Biochemist: The target is a restriction endonuclease from Anaerobiospirillum, or possibly one domain of it, and the binder is a 66-residue minibinder.

Target sequence: MYMTDSKAGKQRSCHDLSEYVNKIAAADHKLSHHAVSLEKAKASAFATTKIISPRANARNDLLGHGDFNKPKSMSKEELVAQMLCSKVSTKEINLEKLLQNLFDAKGFKTRCCAESTSRSATLIVSTPSNVKVSVQIKQSARPLTEPMIEIAKEVMTIYGTKHSLLVSLAGFTEKTLAAAKQNDASLKLWSAKDIAKEIIANYSNMDTQVRSCFDKVMSVK

Starting binder: MDLKDKYKLYKKNRAGFLNYLEEIFENGDLEKLKEVREFFRKEPGIDPRFVRLFEKVYKMVIKELQ

Predicted starting complex, target first:
Amino acid sequence: MYMTDSKAGKQRSCHDLSEYVNKIAAADHKLSHHAVSLEKAKASAFATTKIISPRANARNDLLGHGDFNKPKSMSKEELVAQMLCSKVSTKEINLEKLLQNLFDAKGFKTRCCAESTSRSATLIVSTPSNVKVSVQIKQSARPLTEPMIEIAKEVMTIYGTKHSLLVSLAGFTEKTLAAAKQNDASLKLWSAKDIAKEIIANYSNMDTQVRSCFDKVMSVK
Amino acid sequence: MDLKDKYKLYKKNRAGFLNYLEEIFENGDLEKLKEVREFFRKEPGIDPRFVRLFEKVYKMVIKELQ
């Protein structure tokens, strides 16, 4: 979808949700065109899977060192993503509630669908201009496989949304990434790094409970 | 609970049935996939949108195993 309307709206200013919708749409369209680099980042972030699984035992931190005055080329985005995966793995953060808070921080309305299970939740996110996005949050220990693309498209039909966002901290298989690239521009895939980027961009408006989980990492330059 | 009971339970709730199908696909339970496929072939009155979705996904899964 696009979000214009009201006037042309393509996004000329950063009011409303144009900037956020643009971010979703840009990730969609640019992923199709910059798939080489962004998809490579996501493909090599099959490491995201490693971030999630092995860290069950390193909830303690990124340690090898509790101390981060020796930056090893990990960006703040990567540190936040690692912390996110750790906190979700230890259940200190509920991913569905985190994403609800993230969308609320951007001024969107969210609605939880009643069919949510302990490992799968669906949110319907509405912008002020009434653009609707179905967000499926899958808490699988493994990268999501290609059938999830087809299921996401059917969920759009059920809820009448024009955009779909599929979220998995474990990431997505190479075939799933390729299938998403071949689908139309209305479907996006978010891994832990994508969520981390959004947390950083919206941090000051997120709930204090969420911020208490990330404050240490957010202070790193 | 057998598959007919699950479908009957989810008949009023398509999204719930999609979540059930997704669990089967993500778990890689090939025996359950074949069981669902036979149910869809034998049971009359199944929502044809579910049948089309399932067959498309089933073909993806089977192709990947080969």
């Amino acid at each position: 979808m696009y979000m214009t309307d009201s006037k042309a709206g393509k996004q000329r200013s950063c009011h409303d949700l144009s900037e956020y919708v643009n971010k979703i749409a840009a990730a969609d369209h640019k992923l199709s065109h910059h798939a080489v680099s962004l998809e490579k980042a996501k493909a090599s972030a099959f490491a995201t899977t490693k971030i999630i699984s092995p860290r069950a035992n390193a909830r303690n931190d990124l340690l090898g060192h509790g101390d981060f005055n020796k930056p090893k080329s990990m960006s703040k985005e990567e540190l936040v993503a690692q912390m996110l995966c750790s906190k979700v793995s230890t259940k200190e953060i509920n991913l569905e509630k985190l994403l609800q808070n993230l969308f609320d921080a951007k001024g969107f309305k969210t609605r939880c669908c009643a069919e949510s299970t302990s490992r799968s939740a669906t949110l319907i996110v509405s912008t002020p201009s009434n653009v609707k996005v179905s967000v499926q949050i899958k808490q699988s220990a493994r990268p999501l496989t290609e059938p999830m693309i087809e299921i996401a498209k059917e969920v759009m039909t059920i809820y009448g949304t024009k955009h779909s966002l599929l979220v998995s901290l474990a990431g997505f298989t190479e075939k799933t990434l390729a299938a998403a690239k071949q689908n139309d521009a209305s479907l996006k895939l978010w891994s832990a790094k994508d969520i981390a980027k959004e947390i950083i961009a919206n941090y000051s408006n997120m709930d204090t409970q969420v911020r208490s989980c990330f404050d240490k990492v957010m202070s790193v330059k | 609970m057998d598959l007919k009971d699950k479908y009957k339970l989810y008949k009023k709730n398509r999204a719930g049935f999609l979540n059930y199908l997704e669990e089967i696909f993500e778990n890689g339970d090939l025996e359950k996939l074949k069981e669902v496929r036979e149910f869809f072939r034998k049971e009359p009155g199944i929502d044809p949108r579910f049948v089309r979705l399932f067959e498309k996904v089933y073909k993806m899964v089977i192709k990947e195993l080969q």

Where is the site?

Structural biologist: It covers the target's helical stretch from Glu146 to Tyr159, neighbouring strands carrying Ser120 and Lys138, and a loop around Glu115. The binder faces it with helices 2 and 4. All structures and outcomes here are computed rather than measured.

Biochemist: Call the best design so far the template, and make each variant from it. Binder Leu53, in helix 4, lies against target Glu150 and Glu154. Does Leu53→Lys raise binding?

Structural biologist: It doesn't; predicted binding falls, and no reliable pose emerges. Lysine looks suited to those acids, but leucine's nonpolar contact with their carbon stems probably matters more.

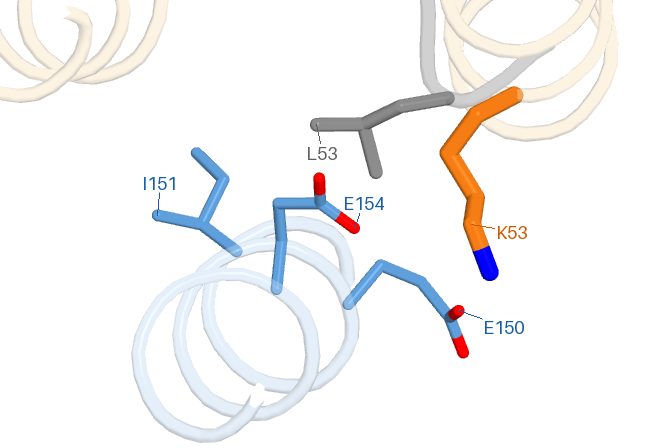
Leu53→Lys overlaid on the template's pose near target Glu150, Ile151 and Glu154, with the old side chain gray, the new one orange and target residues blue. Each close-up shows one of several predicted models, with close polar atoms joined by dashes; only those that persist from model to model count as bonds in the text.

Biochemist: Binder Asn19, in helix 2, hydrogen-bonds to the backbone of target Glu115. Does Asn19→Arg improve recognition?

Structural biologist: Yes, predicted recognition improves greatly, and this becomes the template. Arginine keeps that bond and adds others to the target's Ser120 backbone and to Ser120 and Thr122 themselves. Its reach and hydrogen-bond donors apparently outweigh the like charge of nearby target Lys138. The pose also shifts: binder Glu26 pairs with Lys138 and binder Leu18 meets target Val155, while binder Asn13 leaves Glu115.

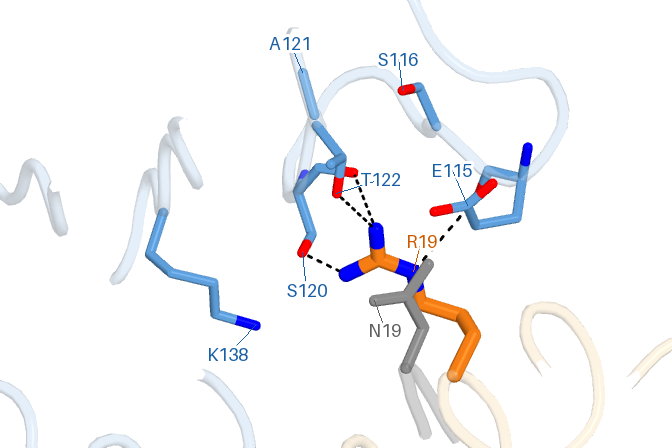
Asn19→Arg with target Glu115, Ser120, Thr122 and Lys138.

Biochemist: Binder Arg14, also in helix 2, rests on target Ile158. Is Arg14→Leu favourable or unfavourable?

Structural biologist: Strongly unfavourable in the prediction, with no dependable pose. The contact alone doesn't explain that, since leucine should suit isoleucine. Perhaps the positive charge helps near target Glu154.

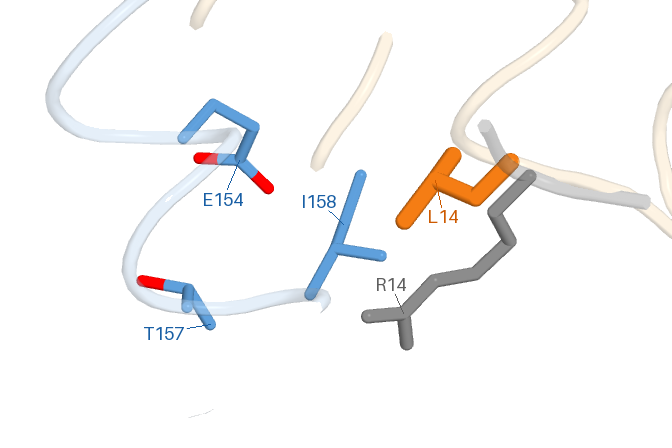
Arg14→Leu with target Glu154, Thr157 and Ile158.

Biochemist: Take Lys8→Arg/Arg19→Leu/Phe25→Tyr/Arg49→Asp. Binder Lys8, in helix 1, has no stable target contact, and Arg19 makes the bonds you described. Phe25, in helix 2, touches target Ile151, while Arg49, in helix 4, pairs with target Glu154 and touches Thr157. Does this set affect binding?

Structural biologist: It seems to: modelled binding weakens sharply, and the binder can't be placed reliably. Leucine cannot make Arg19's side-chain hydrogen bonds, a plausible cause, but this variant cannot separate the mutations.

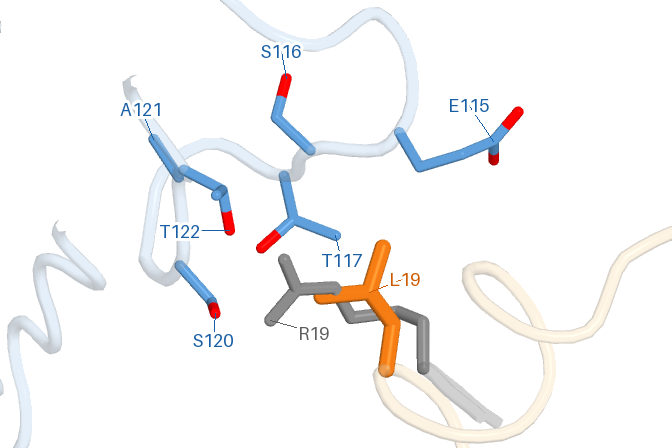
Arg19→Leu, one of the combined mutations, with target Glu115, Ser120 and Thr122.

Biochemist: Binder Glu22, in helix 2, forms a salt bridge with target Lys138, hydrogen-bonds to Ser120 and lies against Met148 and Ile151. Does Glu22→Ile raise binding?

Structural biologist: It doesn't; predicted binding drops steeply, leaving no trustworthy pose. Isoleucine might suit the nonpolar neighbours, but it offers Lys138 and Ser120 no polar partner, which is probably the cost.

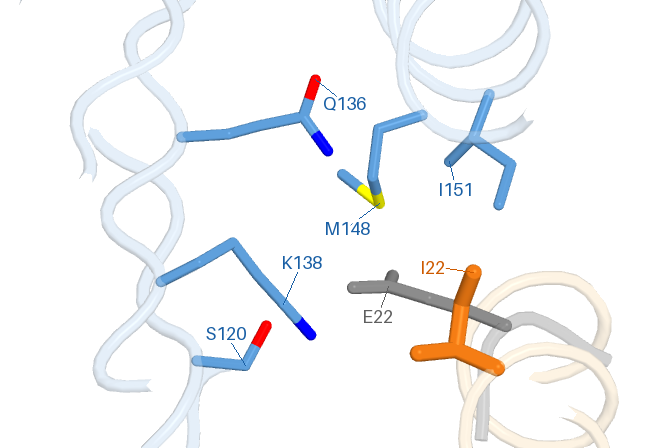
Glu22→Ile overlaid on the template's pose near target Ser120, Lys138, Met148 and Ile151.

Biochemist: What about Arg49→Asp alone, at the binder position that meets target Glu154 and Thr157? Does recognition improve?

Structural biologist: No, modelled recognition worsens. Asp49 makes no lasting contact, and the pose shifts, with binder Arg14 now pairing with Glu154. Trading a salt bridge for a short acid near Glu154 may be the penalty on this template.

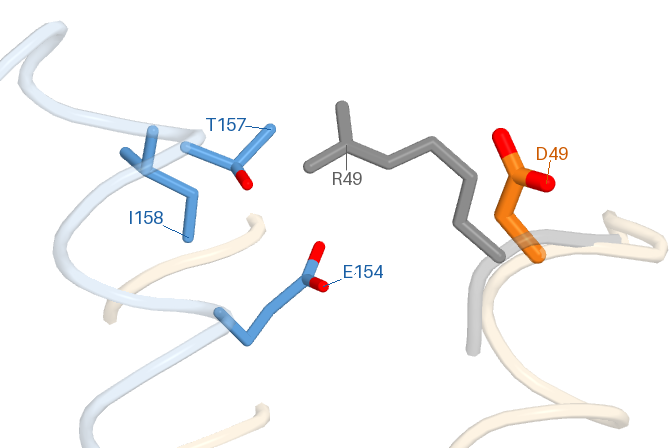
Arg49→Asp with target Glu154, Thr157 and Ile158.

Biochemist: Binder Leu18, in helix 2, nestles among target Ile151, Glu154, Val155 and Ile158. Is Leu18→Phe favourable or unfavourable?

Structural biologist: Very unfavourable by prediction, and no convincing pose remains. Both side chains are hydrophobic, so I suspect shape: the ring may be too bulky for a space that leucine already fills.

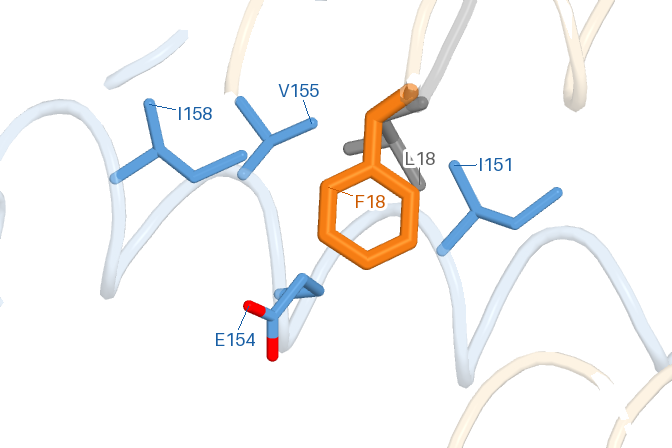
Leu18→Phe with target Ile151, Glu154, Val155 and Ile158.

Biochemist: Binder Leu53 still sits against target Glu150 and Glu154. Tell me whether Leu53→Phe affects binding.

Structural biologist: It seems to: predicted binding improves greatly, giving a new template. Phenylalanine keeps both contacts and reaches target Ile151. The pose adjusts, with binder Arg19 settling against Glu115 and binder Glu22 against Lys138, while binder Glu64 loses its salt bridge to target Lys175. Taken with the lysine result, this suggests a spot that rewards nonpolar surface despite the surrounding acids.

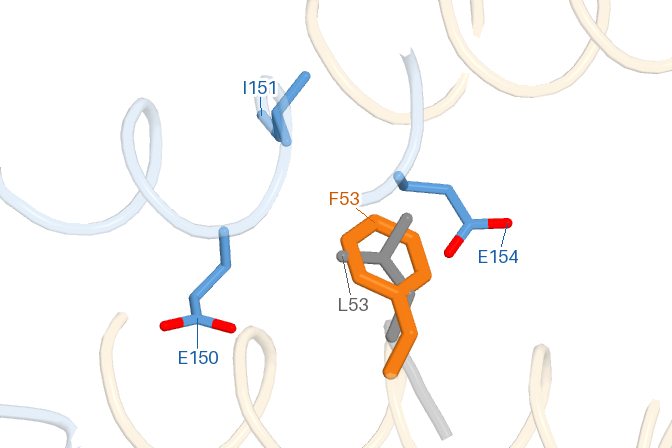
Leu53→Phe with target Glu150, Ile151 and Glu154, the earlier binder overlaid on the new pose.

Biochemist: Consider Tyr7→Leu/Lys12→Gly/Gly16→Lys/Phe40→Met. Binder Tyr7 and Lys12, in helix 1, and Phe40, in helix 3, have no regular target contact. Gly16, in helix 2, only grazes target Glu115. Does the combination raise binding?

Structural biologist: It does in the prediction, and the whole set is carried forward. Lys16 lies against target Ala114 and Glu115, while the other new residues stay off the interface. Lysine may help by covering that loop, complementing its charge or steadying the helix, but no single mutation can be credited.

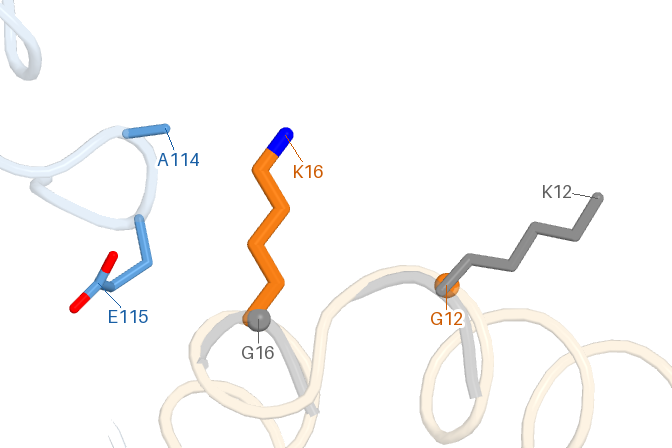
Gly16→Lys and Lys12→Gly with target Ala114 and Glu115.

Biochemist: Binder Asn27, in helix 2, has no persistent contact with the target. Does Asn27→Lys improve recognition?

Structural biologist: No; predicted recognition is essentially unaffected, so the template stays. Lysine finds no partner either, which presumably explains why it matters so little.

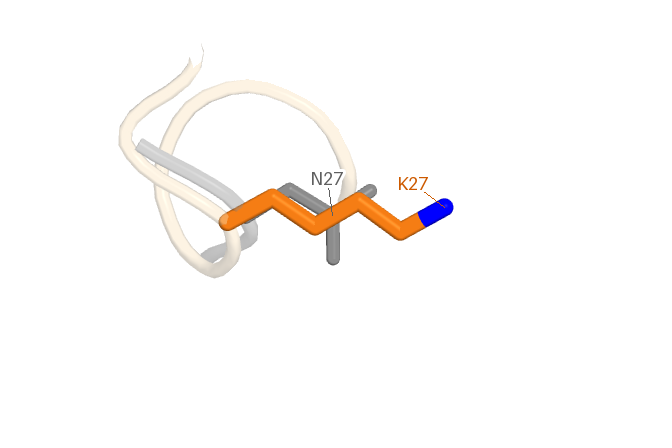
Asn27→Lys, with no target residue near enough to be drawn.

Biochemist: Binder Glu22 still engages target Ser120, Lys138, Met148 and Ile151. Is Glu22→Arg favourable or unfavourable?

Structural biologist: Heavily unfavourable as modelled, with no credible pose. Reversing the charge removes the salt bridge and probably brings repulsion from Lys138.

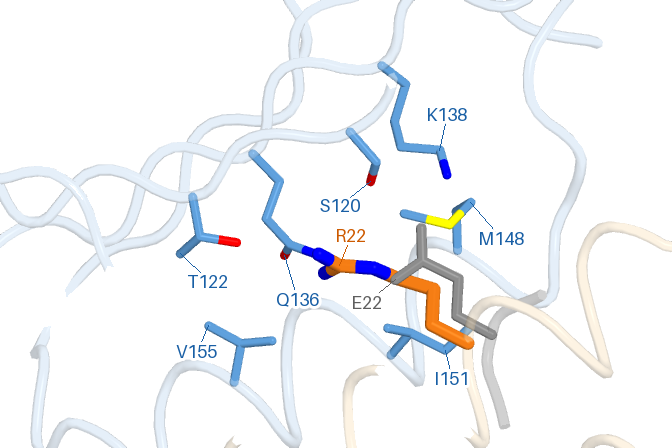
Glu22→Arg overlaid on the template's pose near target Ser120, Lys138, Met148 and Ile151.

Biochemist: Binder Ala15, in helix 2, touches target Glu115 and Tyr159. Does Ala15→Gly affect binding?

Structural biologist: It doesn't appear to in the prediction, and alanine is kept. Glycine just brushes target Glu115, Ile158 and Tyr159, and binder Glu22 loses its hydrogen bond to Ser120. Neither the methyl group nor that bond seems essential.

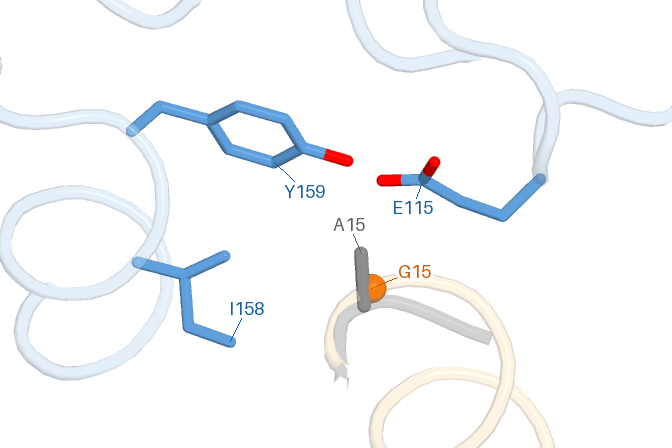
Ala15→Gly with target Glu115, Ile158 and Tyr159.

Biochemist: In this template, binder Arg49 forms a salt bridge with target Glu154. Does Arg49→Glu raise binding?

Structural biologist: It doesn't; predicted binding is flat, and arginine stays. Glu49 has no stable contact, so the bridge looks dispensable here. Aspartate's earlier penalty could reflect its shorter side chain, its poorer fit in helices or the different template; the contacts don't settle which.

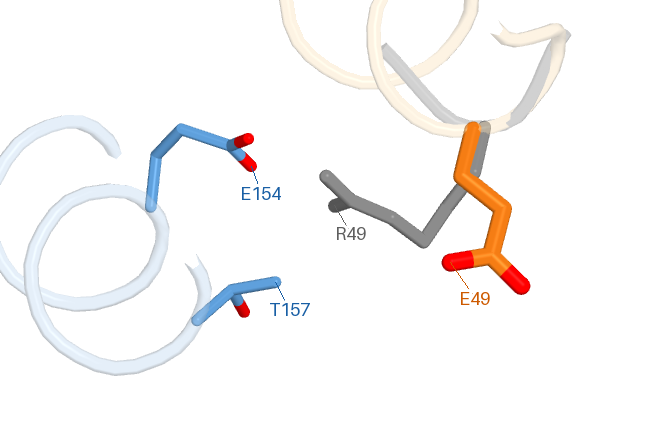
Arg49→Glu with target Glu154 and Thr157.

Biochemist: Does Glu22→Leu improve recognition, at the binder position that pairs with target Lys138, bonds to Ser120 and touches Met148 and Ile151?

Structural biologist: No, predicted recognition is far worse, and the pose becomes uncertain. Isoleucine, arginine and leucine all lack the negative charge, so pairing with Lys138 is the likeliest thing they miss.

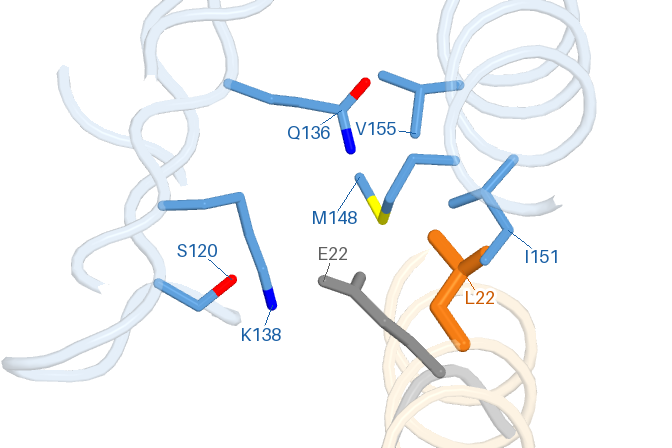
Glu22→Leu overlaid on the template's pose near target Ser120, Lys138, Met148 and Ile151.

Biochemist: Binder Glu26, a turn further along helix 2, also forms a salt bridge with target Lys138. Is Glu26→Lys favourable or unfavourable?

Structural biologist: Severely unfavourable in the model, with no reliable placement. Attraction to Lys138 probably turns into repulsion, although a charge reversal alone cannot show whether a neutral residue would be tolerated.

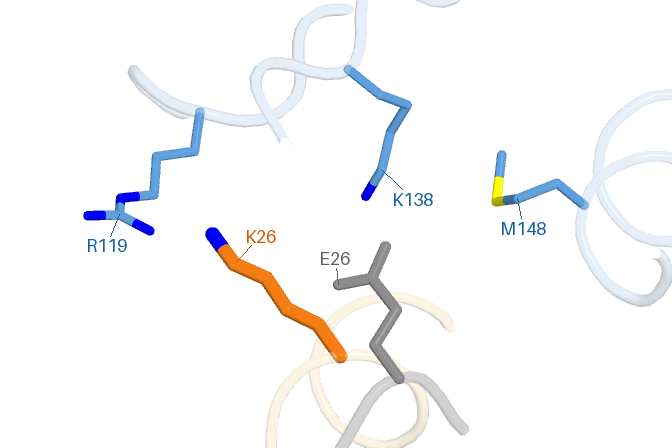
Glu26→Lys overlaid on the template's pose near target Arg119, Lys138 and Met148.

Biochemist: Which design comes out best overall?

Structural biologist: The one carrying Tyr7→Leu/Lys12→Gly/Gly16→Lys/Asn19→Arg/Phe40→Met/Leu53→Phe. Its predicted binding is far better than the starting design's, and its interface is modelled with confidence.

Final binder: MDLKDKLKLYKGNRAKFLRYLEEIFENGDLEKLKEVREFMRKEPGIDPRFVRFFEKVYKMVIKELQ

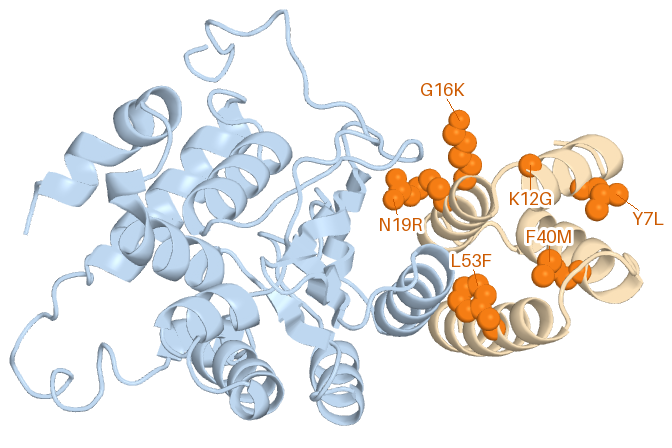
The whole final complex, with the target pale blue, the binder pale orange and side chains that differ from the start shown as orange spheres.

Biochemist: So what does this target want from a binder?

Structural biologist: On binder helix 2, the predictions favour Arg19 hydrogen-bonding to target Glu115, Ser120 and Thr122, and acids at 22 and 26 facing target Lys138. They also favour Leu18 in the hydrophobic patch of target Ile151, Val155 and Ile158, with Arg14 beside it. Lys16 may help at the target loop, though its evidence is shared with other mutations.

On binder helix 4, they favour an aromatic ring at 53, across target Glu150, Ile151 and Glu154. Binder Phe50, Lys56, Val57, Met60 and Val61 also line the target helix but are untested, while positions 15 and 27 tolerate the changes tried.

The predictions argue against positive charge at binder positions 22, 26 or 53, aliphatic replacements at 14 or 22, a bulky ring at 18 and, less firmly, aspartate at 49.